Designing an antibody against a bacterial oxidized purine nucleoside triphosphate hydrolase

The target was a bacterial oxidized purine nucleoside triphosphate hydrolase, with this sequence: MLPPRRRIIVKFSGIDWPNWAPRETATLMFVRMDGMVLLIRKLKGMGAGLINAPGGRVDPGETPEQAAVREAQEELHVTPIGVRKAGELAFQFTDGYALRCHVYTAASYEGVPTETDEAIPLWVDEREMPYSQMWADDRLWYPLVLQNRRFSGRFLFDEGIMLGCELEVAPPAGEAAP

The starting antibody Fv, numbered sequentially along its heavy (H:) and light (L:) chains, was: VH: QVQLQQSGAELVRPGTSVKISCKASGYSFTSYATGWVKQRPGHGLEWIGDIYPASGYTNYNEKFKGKATLTADTSSSTAYMQLSSLTSEDSAVYFCATLRPARRYWGQGTTLTVSS VL: DIQMTQSSSSFSVSLGDRTTITCKASEDISRQLAWFQQKPGNAPRLLISGTSNLQTGVPSRFSGSGSGKDYTLSITSLQTEDVATYYCQQYYSVKKTFGGGTKLEIK

The predicted pose of the binder on its target:
Amino acid sequence: MLPPRRRIIVKFSGIDWPNWAPRETATLMFVRMDGMVLLIRKLKGMGAGLINAPGGRVDPGETPEQAAVREAQEELHVTPIGVRKAGELAFQFTDGYALRCHVYTAASYEGVPTETDEAIPLWVDEREMPYSQMWADDRLWYPLVLQNRRFSGRFLFDEGIMLGCELEVAPPAGEAAP
Amino acid sequence: QVQLQQSGAELVRPGTSVKISCKASGYSFTSYATGWVKQRPGHGLEWIGDIYPASGYTNYNEKFKGKATLTADTSSSTAYMQLSSLTSEDSAVYFCATLRPARRYWGQGTTLTVSS
Amino acid sequence: DIQMTQSSSSFSVSLGDRTTITCKASEDISRQLAWFQQKPGNAPRLLISGTSNLQTGVPSRFSGSGSGKDYTLSITSLQTEDVATYYCQQYYSVKKTFGGGTKLEIK
Repeated sequence: MLPPRRRIIVKFSGIDWPNWAPRETATLMFVRMDGMVLLIRKLKGMGAGLINAPGGRVDPGETPEQAAVREAQEELHVTPIGVRKAGELAFQFTDGYALRCHVYTAASYEGVPTETDEAIPLWVDEREMPYSQMWADDRLWYPLVLQNRRFSGRFLFDEGIMLGCELEVAPPAGEAAP
Repeated sequence: QVQLQQSGAELVRPGTSVKISCKASGYSFTSYATGWVKQRPGHGLEWIGDIYPASGYTNYNEKFKGKATLTADTSSSTAYMQLSSLTSEDSAVYFCATLRPARRYWGQGTTLTVSS
Repeated sequence: DIQMTQSSSSFSVSLGDRTTITCKASEDISRQLAWFQQKPGNAPRLLISGTSNLQTGVPSRFSGSGSGKDYTLSITSLQTEDVATYYCQQYYSVKKTFGGGTKLEIK
């Protein structure tokens, strides 16, 4: 029959973040070497046509870290090595979709980055990040990944348009909390 | 209000080239990819390719690689499609459209007739 | 490439009746499907995005459903202005293929 009417979310301040829950969980994997980051041109799925990090949804029975490695293997035929957690993101969409994303970095990899039906590999200079071809939030937190700063972020999107955001950043490495 | 205004009808000879324009207004041109669609008389819609105006990045249907060339001028908010080496099979109506899932606005169409 | 198949090229339907139009994808497209209406001499008009999200200004007699590879457009209480050709399009892939179209006519 007809699907239920979707809830329309129009303001960031109207979101009950303490009780927020994702509909799905996904990952992003940043393989970094020699001042370069291995990104992709996404060919299928959410954000197809944009540049993003390798990643995808977490399968049943997987941890987010396991999913991040598996997605890099599936999308690019590389196995990330030296994986570390970089942060977490919460994405709320105005159509009601809700996505949590776990962000990881890797210090190296095995394999040869290869185009698949899901992604085209792109080696990008960390100093020349092509933000105009990415989701609108990326320019806010990619620098934190590149600076090895832990972070968490919350975002409201209407399709590809960011309507609001909040970003929390951990102190730099080596600084003690009071 | 969003509007995509296409250039007028073209009558051209085989072997020549034509450039069709699609001028956007009422939205941020660089926030939306612009797609191009072919429709021959009595046929369905056929996706040609799209362009992301901010970067110039393009995707093409393999059938149209070498036939169509997509460009964009962000200063005039105008997308262009050049069709080369024209044959009678290129006679069709060509549409431009925005490519956001829920924000699919279409130009009025440009009729191309290739005739000897 | 993802092939989109609309099994019927045309229907003749009585005014006021309900009809459905089907669209089948060659692989799972995760509900990233749009429906367009096109009348002769005009550009297509977006009716539905995301399988079931009705666009502003589209009558509530239009609805969409489906998942995986199988999708439908339903029109209840058919009106004379609904005489048109209807196309599905997937946007799951960057190669955004259309179905072949289904023409609705009134008996």

All structures and outcomes described here are computed predictions, plausible but unverified by measurement.

The first mutant was H:R100M/H:P101M, in CDR-H3. In the starting design, our initial reference, H:R100 formed a salt bridge with target E159, hydrogen-bonded to the D158 backbone and lay against I161, while H:P101 rested on E159. Predicted affinity decreased sharply. The model could not place the antibody reliably, and the loss of charge could not be separated from the loss of the rigid proline.

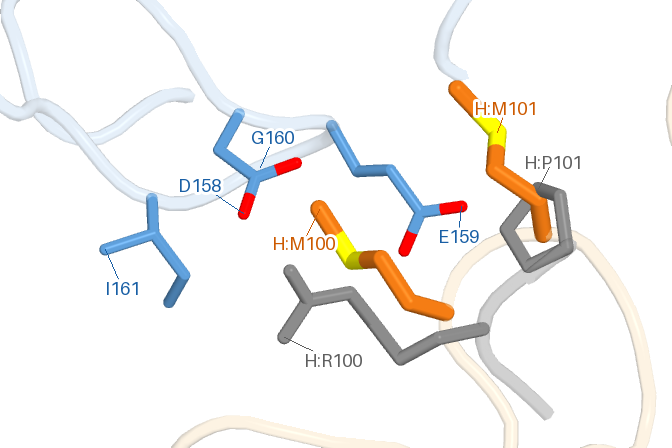
H:R100M/H:P101M on the reference pose near target D158, E159, G160 and I161, with old side chains gray, new ones orange and target residues blue. Dashes in these pictures mark polar contacts in a single prediction; the text follows the consensus of the predictions, so the two can differ.

Next came H:R104K, at a CDR-H3 arginine that had no lasting contact with the target. This replacement was predicted to be highly deleterious, and the binding mode became uncertain. Lysine kept the charge, so the arginine's shape or hydrogen bonding may have supported the loop, but the contacts offered no explanation.

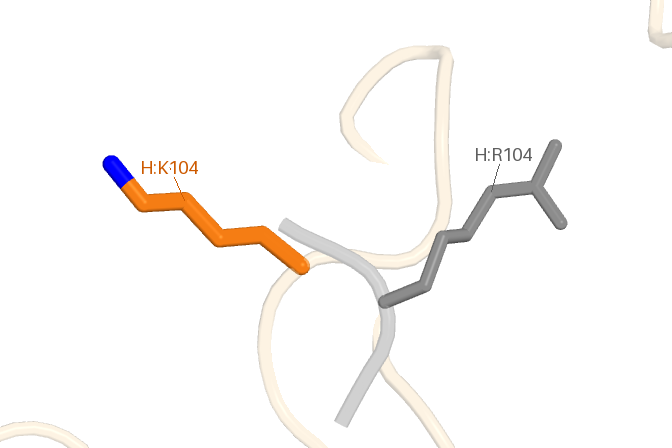
H:R104K, with no target residue near enough to draw.

In CDR-H2, H:A54G removed a methyl group that only grazed target S132. The change was predicted to be neutral. Glycine made no persistent contact, suggesting that the methyl had contributed little, and the reference was retained.

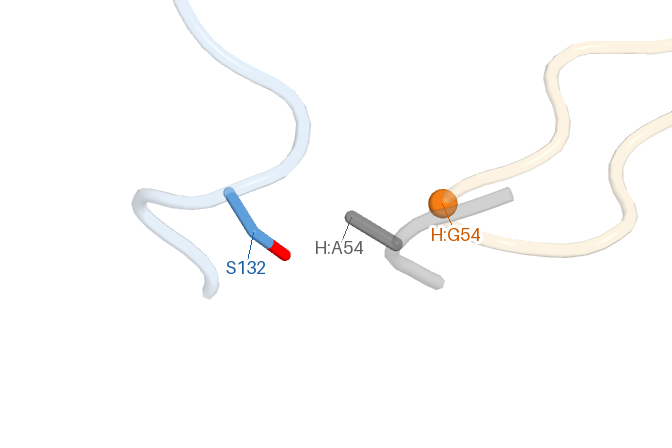
H:A54G beside target S132.

H:R100I/H:P101R returned to the CDR-H3 pair that engaged target D158, E159 and I161. It was predicted to destabilize the complex severely, and no dependable pose emerged. An arginine one position along evidently did not make up for the original pair, perhaps because the loop needed its proline.

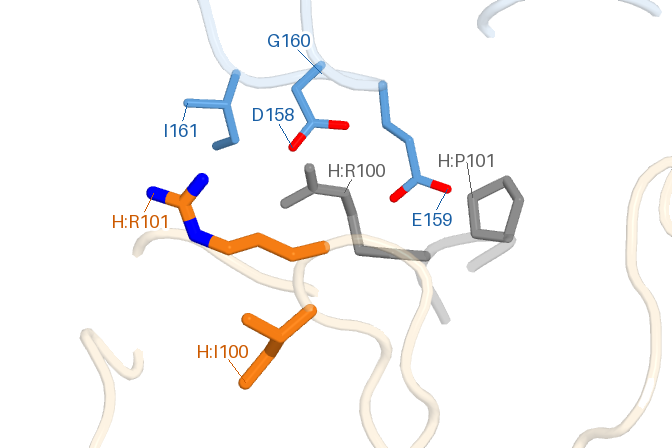
H:R100I/H:P101R overlaid on the reference pose, with target D158, E159, G160 and I161.

H:P101R/L:Q32Y replaced the proline resting on target E159 and a CDR-L1 glutamine that brushed G45 and M46. The combination was predicted to be damaging. With the antibody's position again unresolved, neither replacement could be singled out.

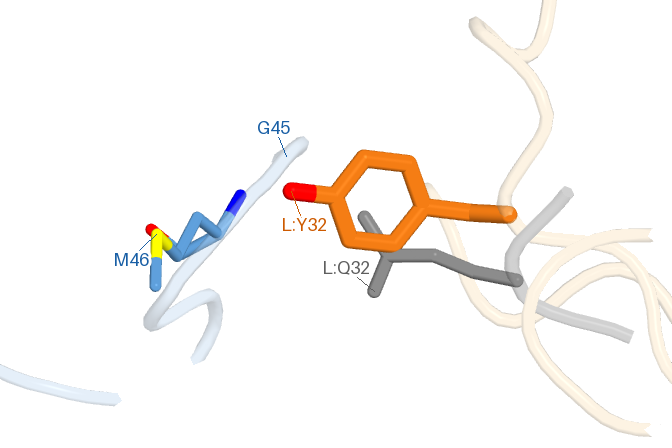
L:Q32Y near target G45 and M46.

Also in CDR-L1, L:S30N enlarged a serine that made only glancing contact with target R57. Predicted affinity fell steeply. The model found no convincing pose, and so marginal an original contact did not explain the size of the effect.

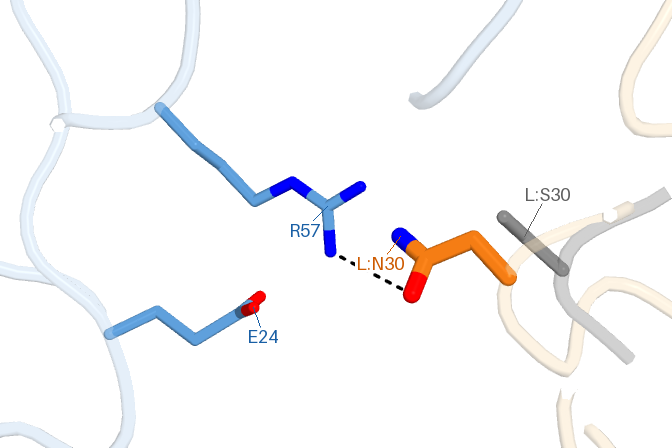
L:S30N near target E24 and R57.

H:R100I/L:L54Y exchanged the arginine that bound target D158, E159 and I161, along with a CDR-L2 leucine that had no regular contact. Predicted affinity increased, and this mutant became the reference. The pose shifted, and L:Y54 lay against target R5 and R6, hydrogen-bonding to the R5 backbone and, through its own backbone, to R7. H:I100 only skimmed I161, and H:P101 gained contact with G160. Target E159 lost its salt bridges to H:R100 and H:R103 but acquired hydrogen bonds from L:S49 and L:N53. Tyrosine suits an arginine-rich loop, offering a flat ring and a polar tip, and these light-chain contacts may have outweighed the lost charge pairs. Neither replacement was tested alone.

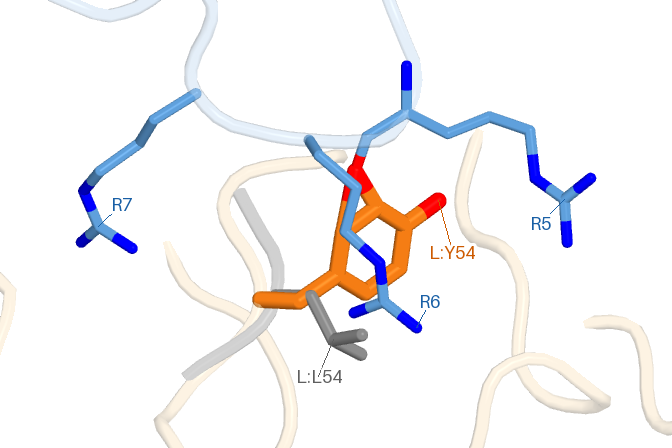
L:L54Y with target R5, R6 and R7, the earlier binder overlaid on the new pose.

H:A33E/L:Y54L put a charge at a CDR-H1 position with no sustained contact and reverted the tyrosine that engaged target R5, R6 and R7. This was predicted to be strongly deleterious. H:E33 found no partner, L:L54 scarcely reached R5, and a backbone hydrogen bond from L:S60 to R5 disappeared. A weaker hold on that loop was a likely cause, though the glutamate may have carried its own cost.

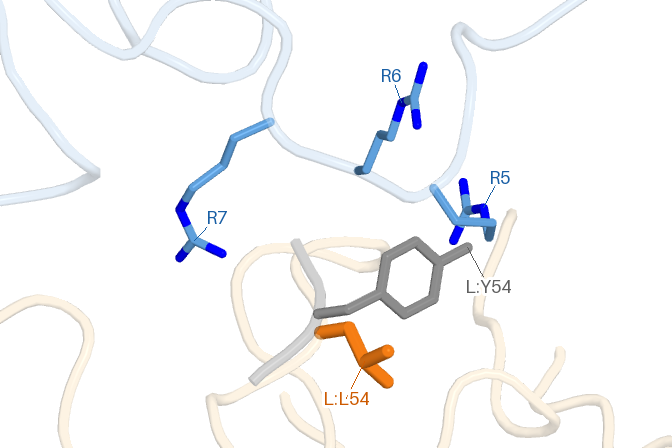
L:Y54L beside target R5, R6 and R7.

In H:Y32N/L:S93D, the CDR-H1 tyrosine had no consistent target contact, and the CDR-L3 serine lightly touched L43, K44 and A48. The pair was predicted to stabilize the complex and was carried forward as the reference. H:N32 stayed off the target, while L:D93 settled against K44. Elsewhere, H:S55 gained a hydrogen bond to R41 and H:I100 pressed on I161, although H:P101 left G160. An acid beside a lysine plausibly helped, but no salt bridge appeared, and the credit could not be divided between the replacements.

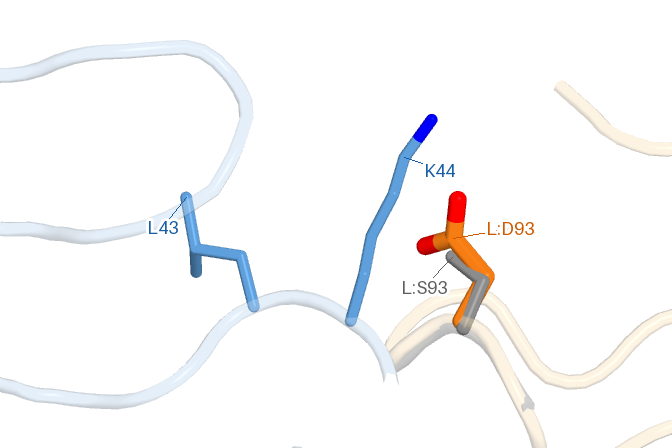
L:S93D next to target L43 and K44.

L:G50M added a side chain to a CDR-L2 glycine on the fringe of target E159. It was predicted to be advantageous, making this mutant the reference. Methionine itself only brushed D95 and E159, but H:P101 regained G160 and L:Q32 closed onto G45. The benefit may therefore have been indirect, with the added bulk helping to seat neighboring loops.

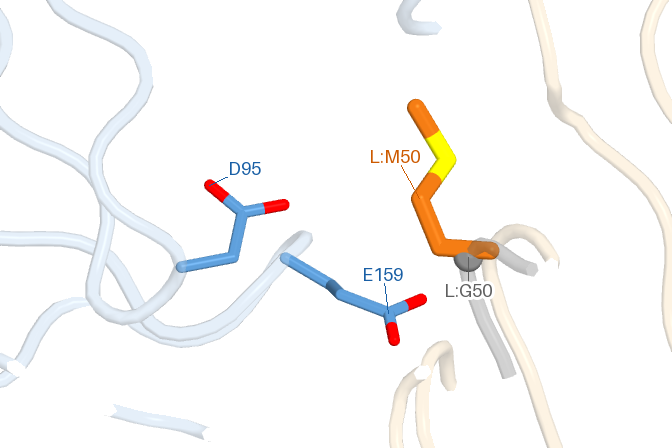
L:G50M near target D95 and E159.

H:R104K/L:N53F altered the CDR-H3 arginine, still without a steady partner, and a CDR-L2 asparagine that lay against target D95 and hydrogen-bonded to E159. A large decrease in affinity was predicted. H:K104 stayed clear of the target, while L:F53 contacted R6, R7, D95 and E159. The asparagine's hydrogen bond was gone, as was one from L:Y91 to E159. A nonpolar ring probably served this carboxylate poorly, although H:R104K had already been costly alone.

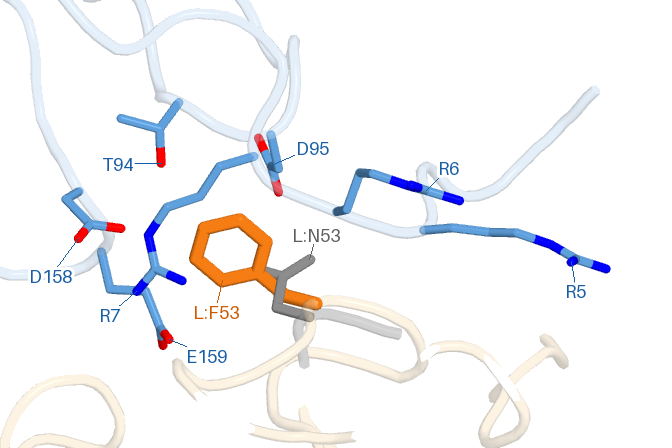
L:N53F among target R5, R6, R7, T94, D95, D158 and E159.

H:P101R/L:N53F changed the proline on target G160 together with that same asparagine at D95 and E159. It was predicted to be very damaging. No trustworthy pose was obtained, leaving the share of each replacement unknown.

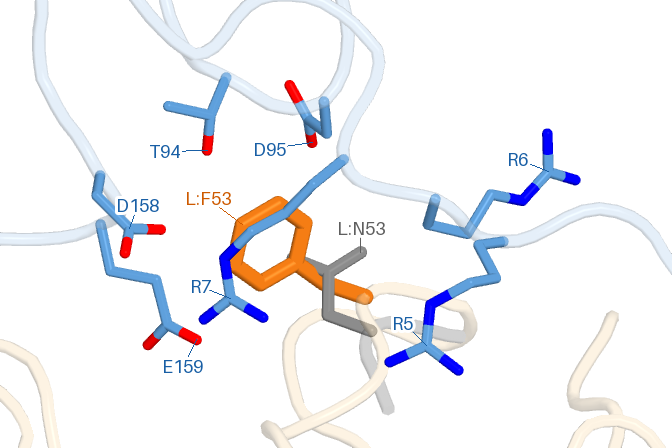
L:N53F and the surrounding target residues R5, R6, R7, T94, D95, D158 and E159.

H:P101R was then made alone, replacing the ring that sat on target G160. It was predicted to destabilize the complex greatly. The arginine made just a faint contact with I161, and L:Y91 lost its hydrogen bond to E159. Proline probably provided a compact fit and a constrained loop that a long, flexible side chain could not, even with acidic residues nearby. That reading fitted every mutant that had lost this proline.

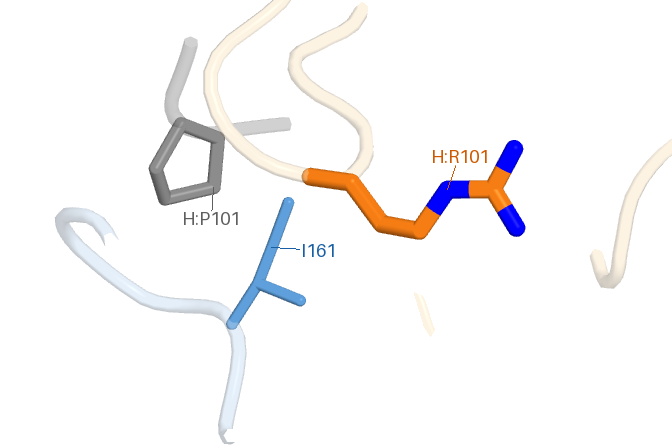
H:P101R near target I161, with the earlier binder overlaid on the new pose.

L:Q32Y/L:N53F introduced aromatic rings in place of two amides. L:Q32 by now lay against target G45 and hydrogen-bonded to the backbone of G45 and M46, while L:N53 engaged D95 and E159. Predicted affinity dropped substantially. L:Y32 covered G45 and M46 but kept the hydrogen bond only to M46. L:F53 touched R7, D95 and E159 without hydrogen bonding, and L:Y54 reached P4. The added surface apparently did not repay the lost polar interactions.

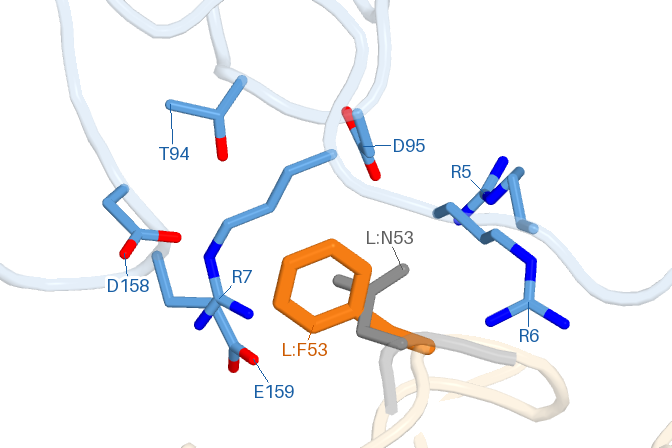
L:N53F shown with target R5, R6, R7, T94, D95, D158 and E159.

L:Q32Y on its own replaced the glutamine that held the backbone of target G45 and M46. This was predicted to be highly deleterious. Tyrosine again contacted both residues while hydrogen-bonding only to M46, and L:Y91 lost its bond to E159, although L:D93 gained a salt bridge with K44. Glutamine's slim amide likely matched this stretch of backbone better than a bulky ring did.

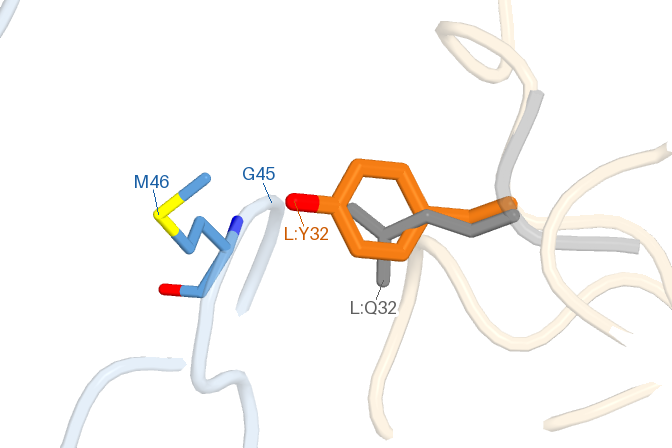
L:Q32Y against target G45 and M46.

H:P101R/H:R104K combined replacements of the proline on target G160 and the arginine with no stable target contact. The complex was predicted to be much less stable, and its geometry was left undetermined. Each replacement had been unfavorable alone, and there was no sign that one compensated for the other.

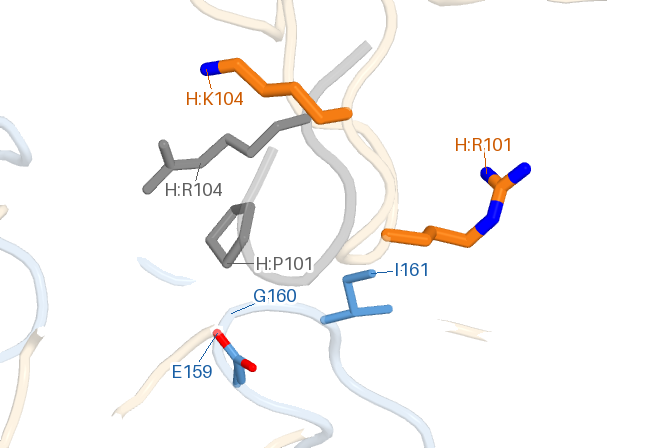
H:P101R/H:R104K overlaid on the reference pose, with target E159, G160 and I161.

The best design overall was the reference established by L:G50M, carrying H:Y32N/H:R100I/L:G50M/L:L54Y/L:S93D. Its predicted affinity was far higher than that of the starting design, and its interface was modelled with confidence.

Its sequence was: VH: QVQLQQSGAELVRPGTSVKISCKASGYSFTSNATGWVKQRPGHGLEWIGDIYPASGYTNYNEKFKGKATLTADTSSSTAYMQLSSLTSEDSAVYFCATLIPARRYWGQGTTLTVSS VL: DIQMTQSSSSFSVSLGDRTTITCKASEDISRQLAWFQQKPGNAPRLLISMTSNYQTGVPSRFSGSGSGKDYTLSITSLQTEDVATYYCQQYYDVKKTFGGGTKLEIK

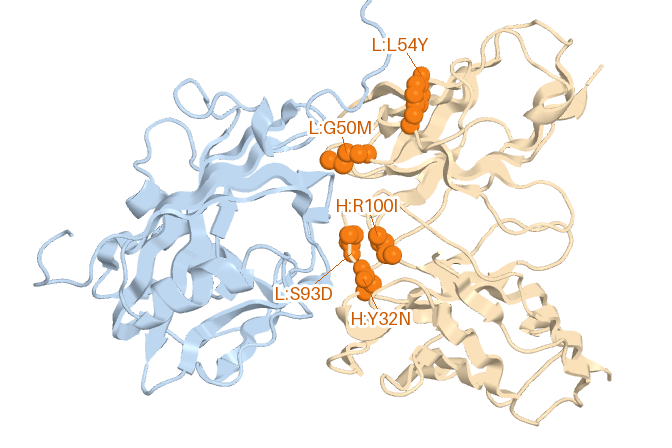
The final complex, with the target pale blue, the binder pale orange and side chains that differ from the start as orange spheres.

So what did this target want from a binder? At target E159, the predictions favored neutral hydrogen-bond donors, supplied by L:S49, L:N53 and L:Y91, with H:A102 alongside and the compact H:P101 on G160. The original salt bridges to E159 proved dispensable once the pose shifted. At target R6 and R7, they favored tyrosine at L:54, with methionine nearby at L:50 apparently helping indirectly.

Along the target loop from L43 to A48, the preference was for backbone recognition, through the amide of L:Q32 and the main chain of L:Y92 and L:V94, with the acidic L:E27 and L:D93 beside K44. CDR-H2 completed the interface, with the rings of H:Y52 and H:Y57 on target G49 and R41, and the small, polar H:S55 hydrogen-bonding to R41 and Q133.

The predictions argued against arginine at H:101 and tyrosine at L:32, and less conclusively against phenylalanine at L:53, which was never tested alone. They also favored keeping H:R104 and L:S30, where even modest replacements were costly despite little or no contact with the target.